An arginine on a β-strand of a bacterial HicA-family addiction module toxin sits where the two chains of an antibody Fv meet. The heavy chain offers it a negative charge, while the light chain hydrogen-bonds to the backbone on either side. All structures and changes in binding described here are predictions, not measurements.

The target: MPRIPGVNHLDAVRALEKVGFRIIRQGKHIIMSDGVRQVALPRHNPIKAFTMGGIVQDAGLTVAEFRQLLSVRCQRHCVADRLVRRLD

The starting antibody: VH: QVQLVQSGAEVKKPGSSVKVSCKASGGSIRNYATHWVRQAPGQGLEWMGGILPKFGYEDYNQRFKGRVTITADESTSTAYMELSSLRSEDTAVYYCARDGLYQKKYPTMAYWGQGTLVTVSS VL: DIVMTQTPLSLSVTPGQPASISCRSSQSLLAGDDQNLLHWYLQKPGQSPQLLIYFVSNRASGVPDRFSGSGSGTDFTLKISRVEAEDVGVYYCMQTRSEVPTFGQGTKLEIK

Structure prediction before any mutation:
Amino acid sequence: MPRIPGVNHLDAVRALEKVGFRIIRQGKHIIMSDGVRQVALPRHNPIKAFTMGGIVQDAGLTVAEFRQLLSVRCQRHCVADRLVRRLD
Amino acid sequence: QVQLVQSGAEVKKPGSSVKVSCKASGGSIRNYATHWVRQAPGQGLEWMGGILPKFGYEDYNQRFKGRVTITADESTSTAYMELSSLRSEDTAVYYCARDGLYQKKYPTMAYWGQGTLVTVSS
Amino acid sequence: DIVMTQTPLSLSVTPGQPASISCRSSQSLLAGDDQNLLHWYLQKPGQSPQLLIYFVSNRASGVPDRFSGSGSGTDFTLKISRVEAEDVGVYYCMQTRSEVPTFGQGTKLEIK
Repeated sequence: MPRIPGVNHLDAVRALEKVGFRIIRQGKHIIMSDGVRQVALPRHNPIKAFTMGGIVQDAGLTVAEFRQLLSVRCQRHCVADRLVRRLD
Repeated sequence: QVQLVQSGAEVKKPGSSVKVSCKASGGSIRNYATHWVRQAPGQGLEWMGGILPKFGYEDYNQRFKGRVTITADESTSTAYMELSSLRSEDTAVYYCARDGLYQKKYPTMAYWGQGTLVTVSS
Repeated sequence: DIVMTQTPLSLSVTPGQPASISCRSSQSLLAGDDQNLLHWYLQKPGQSPQLLIYFVSNRASGVPDRFSGSGSGTDFTLKISRVEAEDVGVYYCMQTRSEVPTFGQGTKLEIK
């Protein structure tokens, strides 16, 4: 079963920023929102794979979409084309 | 429009505890951070802590370490703040405030309760 | 904790005249994708605080456009282009950049 292991919280922040999430608060957890959803990222590393999977689901993303957002190559290409869908 | 309605004013003795409620109208509190902020008479605003029920996360101002407990009851859409070992300097108005999240806008502490006066005196 | 310093602490303004309130933080409020985590609140006499501006310059719902915010890093400003009687109260800046959100001391605005 694919999980998303080994993700650094700053890499997760950068990935979510590519799809319109912005940091709204930096407490014990980093709280991000795109105005439709809210996610909370732990500030310890690596983020456990199960935890990261839950964050991805809460962001309205598939695992495959999130893995693309983690890629350095995706930064310029993925935001506009792939992620028009938001879970209602 | 969200309205936050807090429990009524309380008069307490030093050493006791107080529990203030904050009920959100019109929906679940699960997806929104709720904060507690207090204001001593004639003074400014001090953040005490907050809760985000969806993720089970609670944050506390270390100035209140060990004295503040923040909880939420999603079934009644009510958040609670309990302050223990009360002292006279805890006399203040206690506010709940909630983040907004709608239509691509996410303002922080966007909705405030009416405040609850807690008076601590012998 | 990040210390938030407001100036002036008190302001007396003739109706129709502009007002400007400064907020300085002891550390940068910049986070993530160039968002400064700085917000402004108004507490009218006898009322709860109300949000005016979030993330430096975004007006909250129902806030008139005579209110504007600007700044970055450690220095931020709230401006009221034409003060009205309903604007009286205490203005607070607040930051969400650190683990403990903190408010400025407040700026009391009165009408002359």

Numbering runs sequentially along each chain, not by an antibody scheme, and the arginine is target R25. Each design is built from the best design so far and compared with it.

The first design, heavy-chain Y102D, is expected to reduce affinity. This CDR-H3 tyrosine makes a backbone-to-backbone hydrogen bond with target G35. Aspartate could do the same, and the variant has no reliable pose, so the contacts leave the loss unexplained.

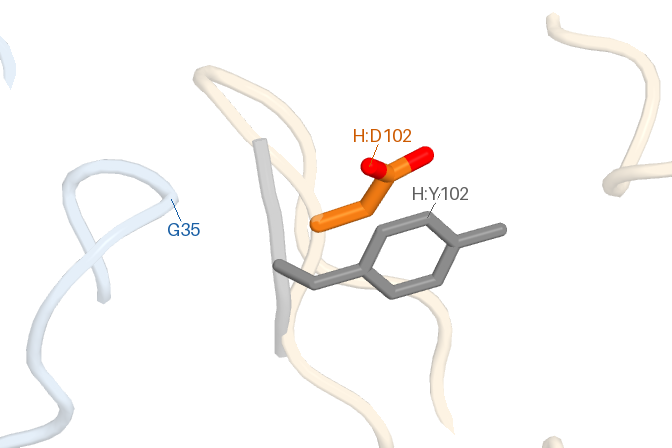
Heavy-chain Y102D beside target G35, with the old side chain in gray, the new one in orange and the target in blue. Dashes in these pictures mark polar contacts in a single prediction; the text follows the consensus of the predictions, so the two can differ.

Light-chain T96K is expected to reduce affinity sharply. From CDR-L3, the threonine rests against target R25 and hydrogen-bonds to the backbone of target I24 and Q26. The lysine cannot be placed with confidence, but a long, positive side chain probably suits this spot beside an arginine poorly.

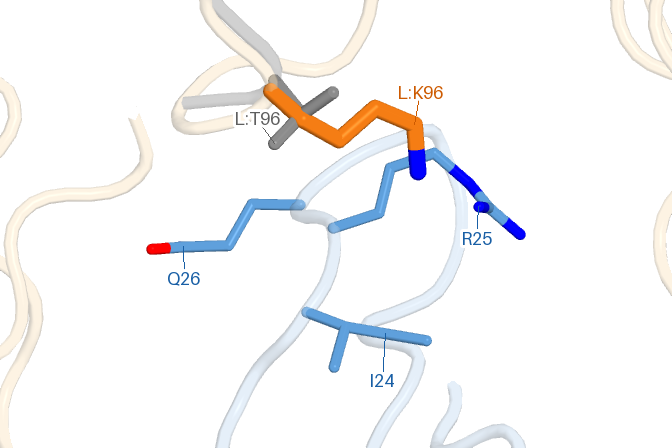
Light-chain T96K, laid onto the earlier pose, with target I24, R25 and Q26.

With light-chain Q35L, affinity is expected to fall. The CDR-L1 glutamine hydrogen-bonds to the backbone of target I23. Leucine's position is uncertain, but its side chain has no polar group to make that bond.

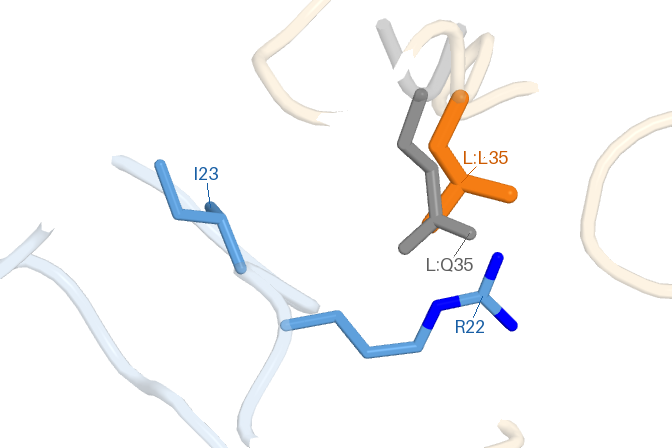
Light-chain Q35L with target R22 and I23.

Heavy-chain N31Q is expected to reduce affinity greatly. The CDR-H1 asparagine only grazes target Q38, and no dependable pose emerges for glutamine, so it is unclear why one extra methylene costs so much.

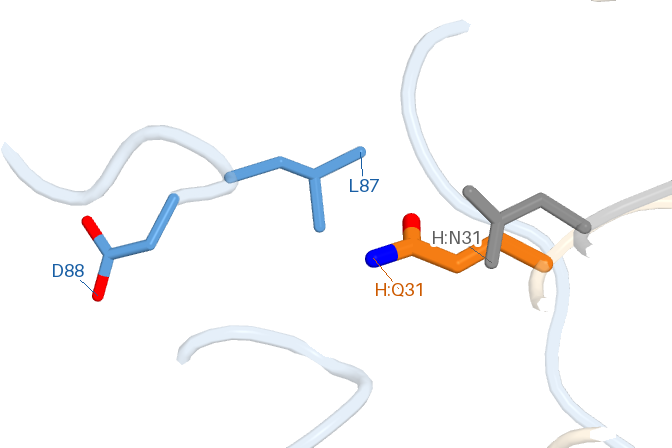
Heavy-chain N31Q with target L87 and D88.

Pairing heavy-chain D99E with light-chain Q35N is expected to reduce affinity. The CDR-H3 aspartate forms the salt bridge to target R25, and the glutamine bonds to target I23. Both replacements keep the chemistry but alter the reach, which may matter, though the new geometry is unresolved and neither can be blamed alone.

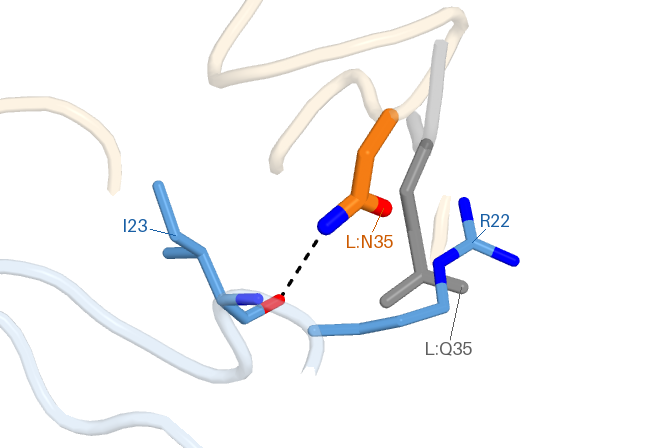
Light-chain Q35N with target R22 and I23.

A large reduction in affinity is expected from heavy-chain L101E and K104S together. In CDR-H3, the leucine lies against target R37 and the lysine brushes target D34 and G35. Glutamate might seem a natural partner for arginine, but no trustworthy pose supports that pairing.

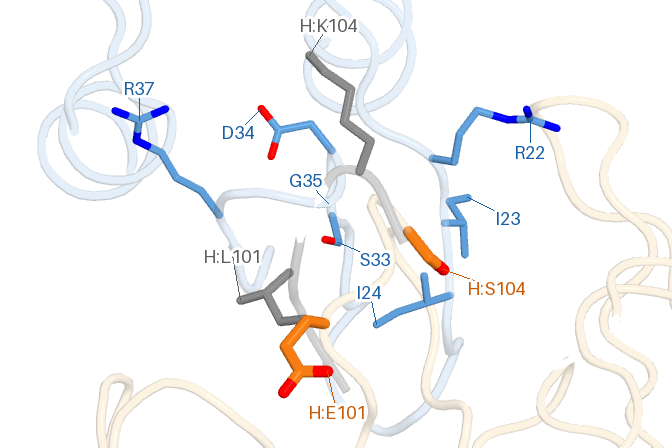
Heavy-chain L101E and K104S, laid onto the earlier pose, near target D34, G35 and R37.

Heavy-chain Y106L with light-chain S98D is expected to reduce affinity. The tyrosine covers target R22, I24, S33 and G35, while the serine hardly reaches target Q26 and G27. Lost ring packing or the added charge could be responsible, as the new contacts are undetermined.

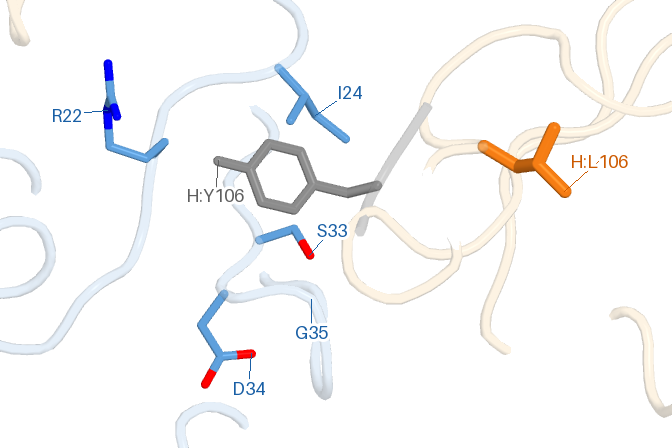
Heavy-chain Y106L, laid onto the earlier pose, with target R22, I24, S33, D34 and G35.

Heavy-chain D99L is expected to reduce affinity steeply. The variant has no clear pose, but leucine cannot replace the salt bridge to target R25. The arginine probably needs a negative partner here.

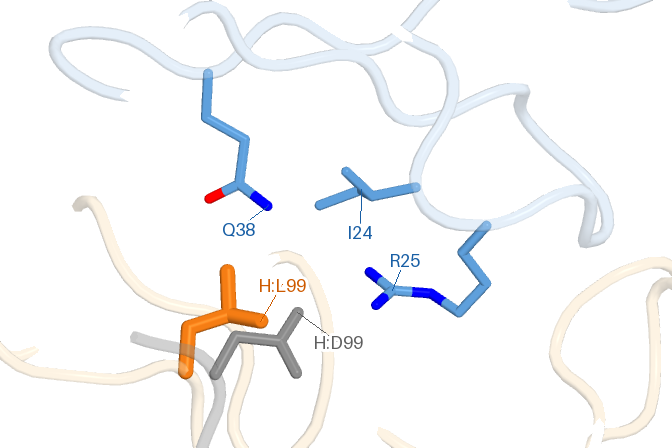
Heavy-chain D99L, laid onto the earlier pose, with target I24, R25 and Q38.

Combining heavy-chain Y57N with light-chain S98K is expected to reduce affinity by a wide margin. The CDR-H2 tyrosine leans on target H29 and A40, whereas the serine makes little contact. Asparagine offers less nonpolar surface and lysine adds charge near a basic stretch of the target, but without a settled pose both explanations are guesses.

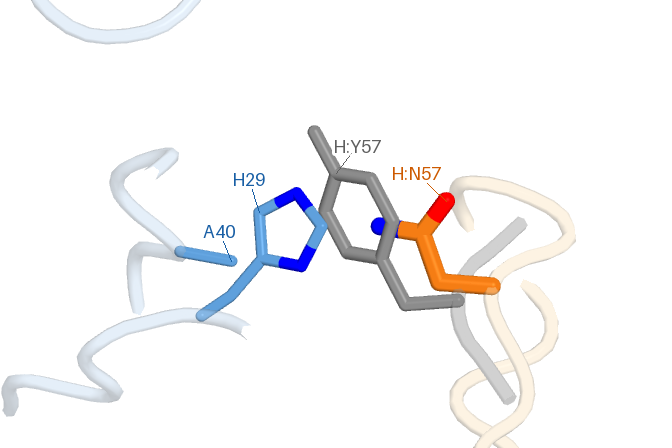
Heavy-chain Y57N, laid onto the earlier pose, with target H29 and A40.

For heavy-chain K54H plus light-chain F55W, the expectation is much lower affinity. The lysine forms a salt bridge with target D58, and the CDR-L2 phenylalanine sits against target I24. Mostly neutral histidine may lose the bridge and tryptophan may be too bulky, though neither is reliably placed.

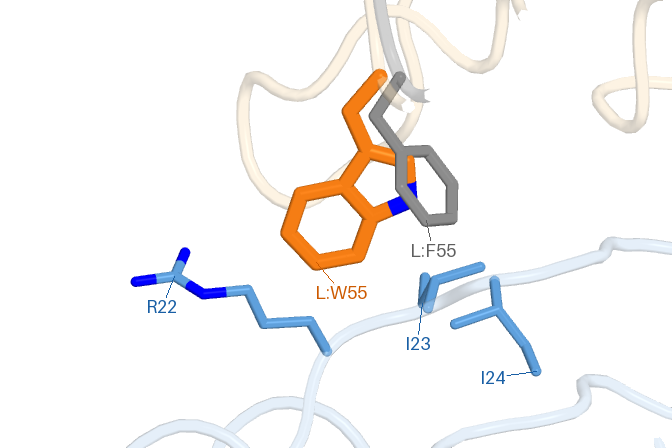
Light-chain F55W with target R22, I23 and I24.

Heavy-chain Y57I is expected to enhance affinity, and it displaces the starting antibody as the best design so far. Isoleucine keeps the contact with target H29 but gives up target A40. Elsewhere, heavy-chain N31 gains a backbone hydrogen bond with target Q38, light-chain T96 stops packing against target R25, and light-chain R97 comes near the like-charged target R43. A compact hydrophobic side chain may let the antibody settle more favorably overall.

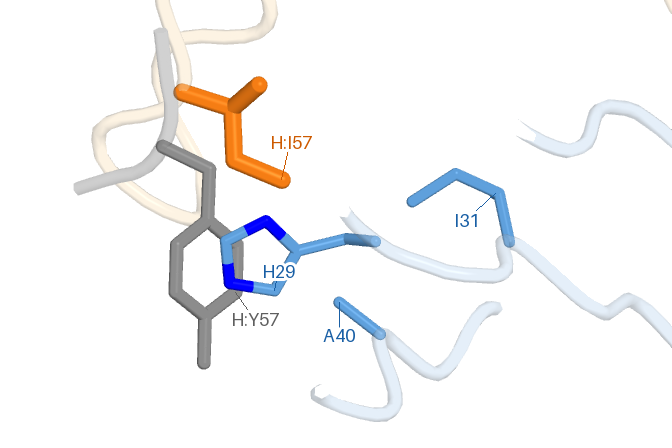
Heavy-chain Y57I with target H29, I31 and A40.

On that background, heavy-chain I57R with light-chain L37F is expected to reduce affinity severely. The isoleucine touches target H29, and the CDR-L1 leucine fits against target I23 and R25. The new arrangement is uncertain, but both replacements are larger and could crowd the interface.

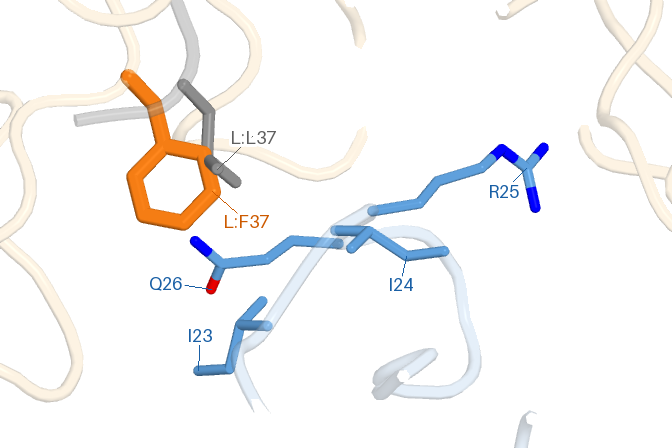
Light-chain L37F with target I23, I24, R25 and Q26.

Heavy-chain P107G is expected to enhance affinity and is carried forward. Neither residue holds a lasting contact with the target, so the effect is probably indirect, perhaps through a more flexible CDR-H3. Light-chain T96 picks up its hydrogen bond to target I24 and its packing against target R25 again, while light-chain R97 leaves target Q26 and R43.

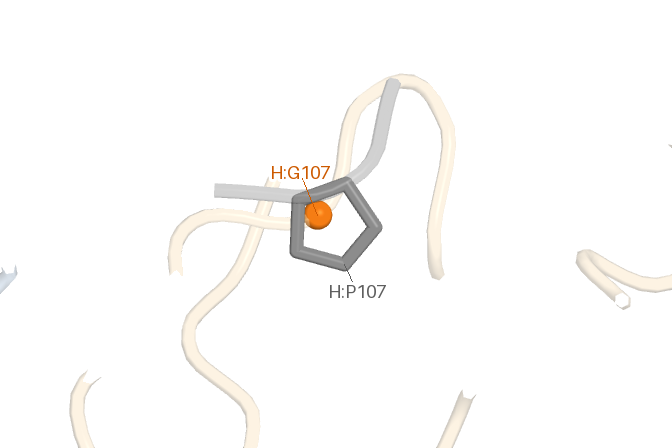
Heavy-chain P107G, with no target residue near enough to draw.

Together, heavy-chain Y106H and light-chain D33L are expected to enhance affinity, and both are kept. The tyrosine, by now touching target I24 and S33 and hydrogen-bonding to target Q38, gives way to a histidine with no persistent contact. The leucine keeps aspartate's packing and backbone hydrogen bond with target E17 without placing a negative charge beside it, and light-chain D34 gains a salt bridge to target R22. Relief of repulsion is a plausible reason, but neither replacement is tested alone.

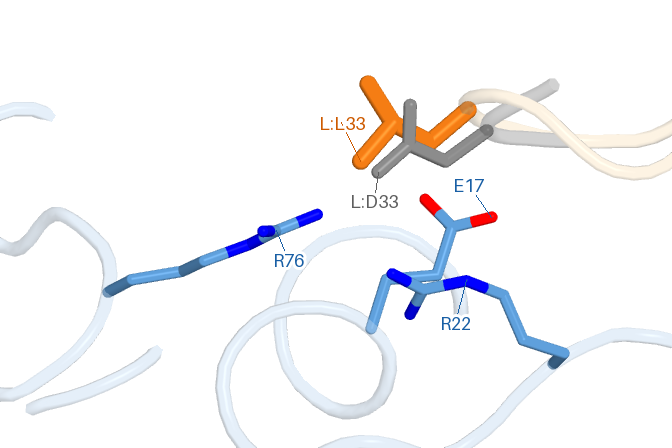
Light-chain D33L with target E17, R22 and R76.

Light-chain T96K, applied to this updated antibody, is expected to reduce affinity sharply. Lysine keeps the backbone bond with target Q26 but loses the bond to target I24 and brings positive charge against target R25. That arginine trades heavy-chain D99 for heavy-chain D59, and the bridge from light-chain D34 to target R22 disappears. Repulsion and a lost hydrogen bond would account for both designs with this replacement.

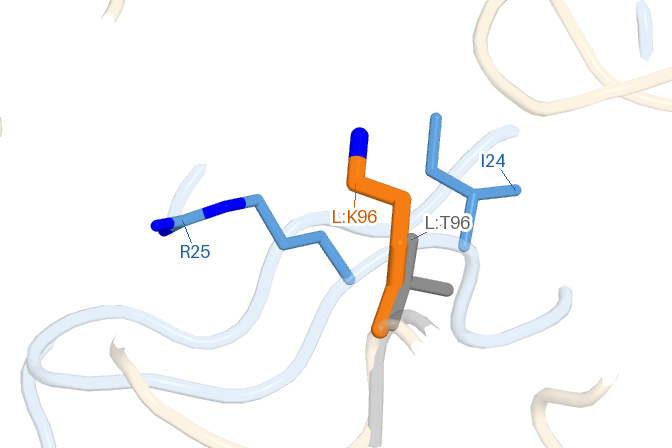
Light-chain T96K with target I24 and R25.

Affinity is expected to drop greatly with light-chain L33P. Proline still touches target E17, but the backbone hydrogen bond is gone, as is the neighboring salt bridge to target R22. Proline lacks a backbone NH and restricts loop shape, which likely explains why it cannot do what aspartate and leucine both do.

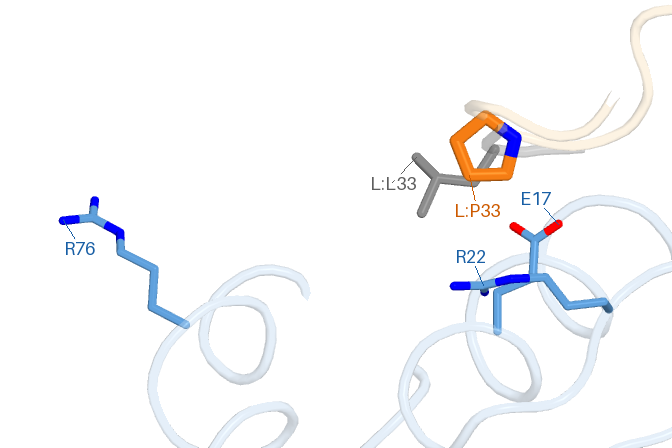
Light-chain L33P with target E17, R22 and R76.

Heavy-chain K105N is expected to reduce affinity. Neither residue steadily engages the target, and the only contact change is that light-chain L37 now meets target R25, which does not explain the result.

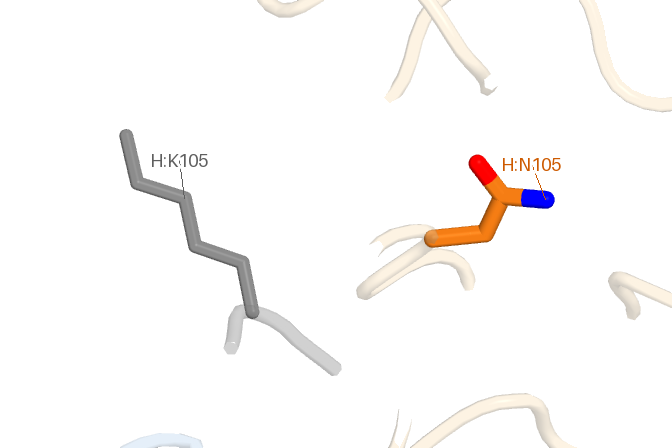
Heavy-chain K105N, with the old antibody laid onto the new pose and no target residue near enough to draw.

The best design overall carries heavy-chain Y57I, Y106H and P107G with light-chain D33L. Its expected affinity is far higher than the starting antibody's, and its interface is predicted with moderate confidence.

Its sequence: VH: QVQLVQSGAEVKKPGSSVKVSCKASGGSIRNYATHWVRQAPGQGLEWMGGILPKFGIEDYNQRFKGRVTITADESTSTAYMELSSLRSEDTAVYYCARDGLYQKKHGTMAYWGQGTLVTVSS VL: DIVMTQTPLSLSVTPGQPASISCRSSQSLLAGLDQNLLHWYLQKPGQSPQLLIYFVSNRASGVPDRFSGSGSGTDFTLKISRVEAEDVGVYYCMQTRSEVPTFGQGTKLEIK

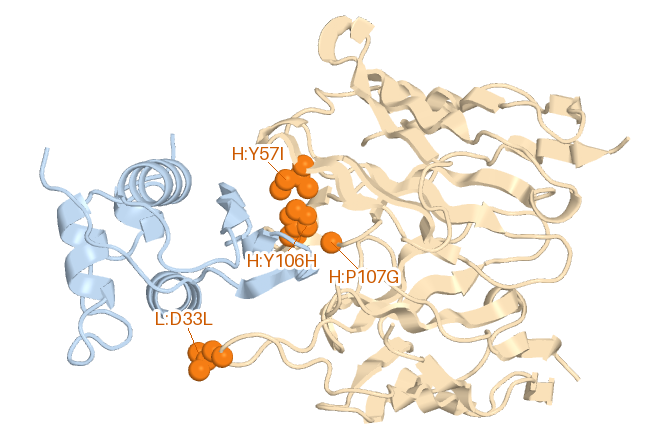
The final complex, with the target in pale blue, the antibody in pale orange and the replaced side chains as orange spheres.

The predictions favor a binder organized around the target strand from R22 to Q26. Target R25 is best served by an aspartate at heavy-chain 99, with a small, hydrogen-bonding threonine at light-chain 96 holding the backbone around it. Light-chain A31, L37 and F55 supply nonpolar surface for target I23 and I24, while light-chain D34 and Q35 meet target R22 with an acid and an amide.

Around that core, the favored design places aromatic heavy-chain F55 against target Q38 to A40, heavy-chain N31 by target Q38 and a compact hydrophobic residue at heavy-chain 57 against target H29. Beside target E17, light-chain 33 is uncharged and keeps its backbone NH, and glycine is preferred to proline at heavy-chain 107. The predictions argue against lysine at light-chain 96, proline at light-chain 33, and leucine in place of the polar partners at heavy-chain 99 and light-chain 35. They also caution against assuming that residues with little contact, such as heavy-chain N31 at the start or K105, are free to change.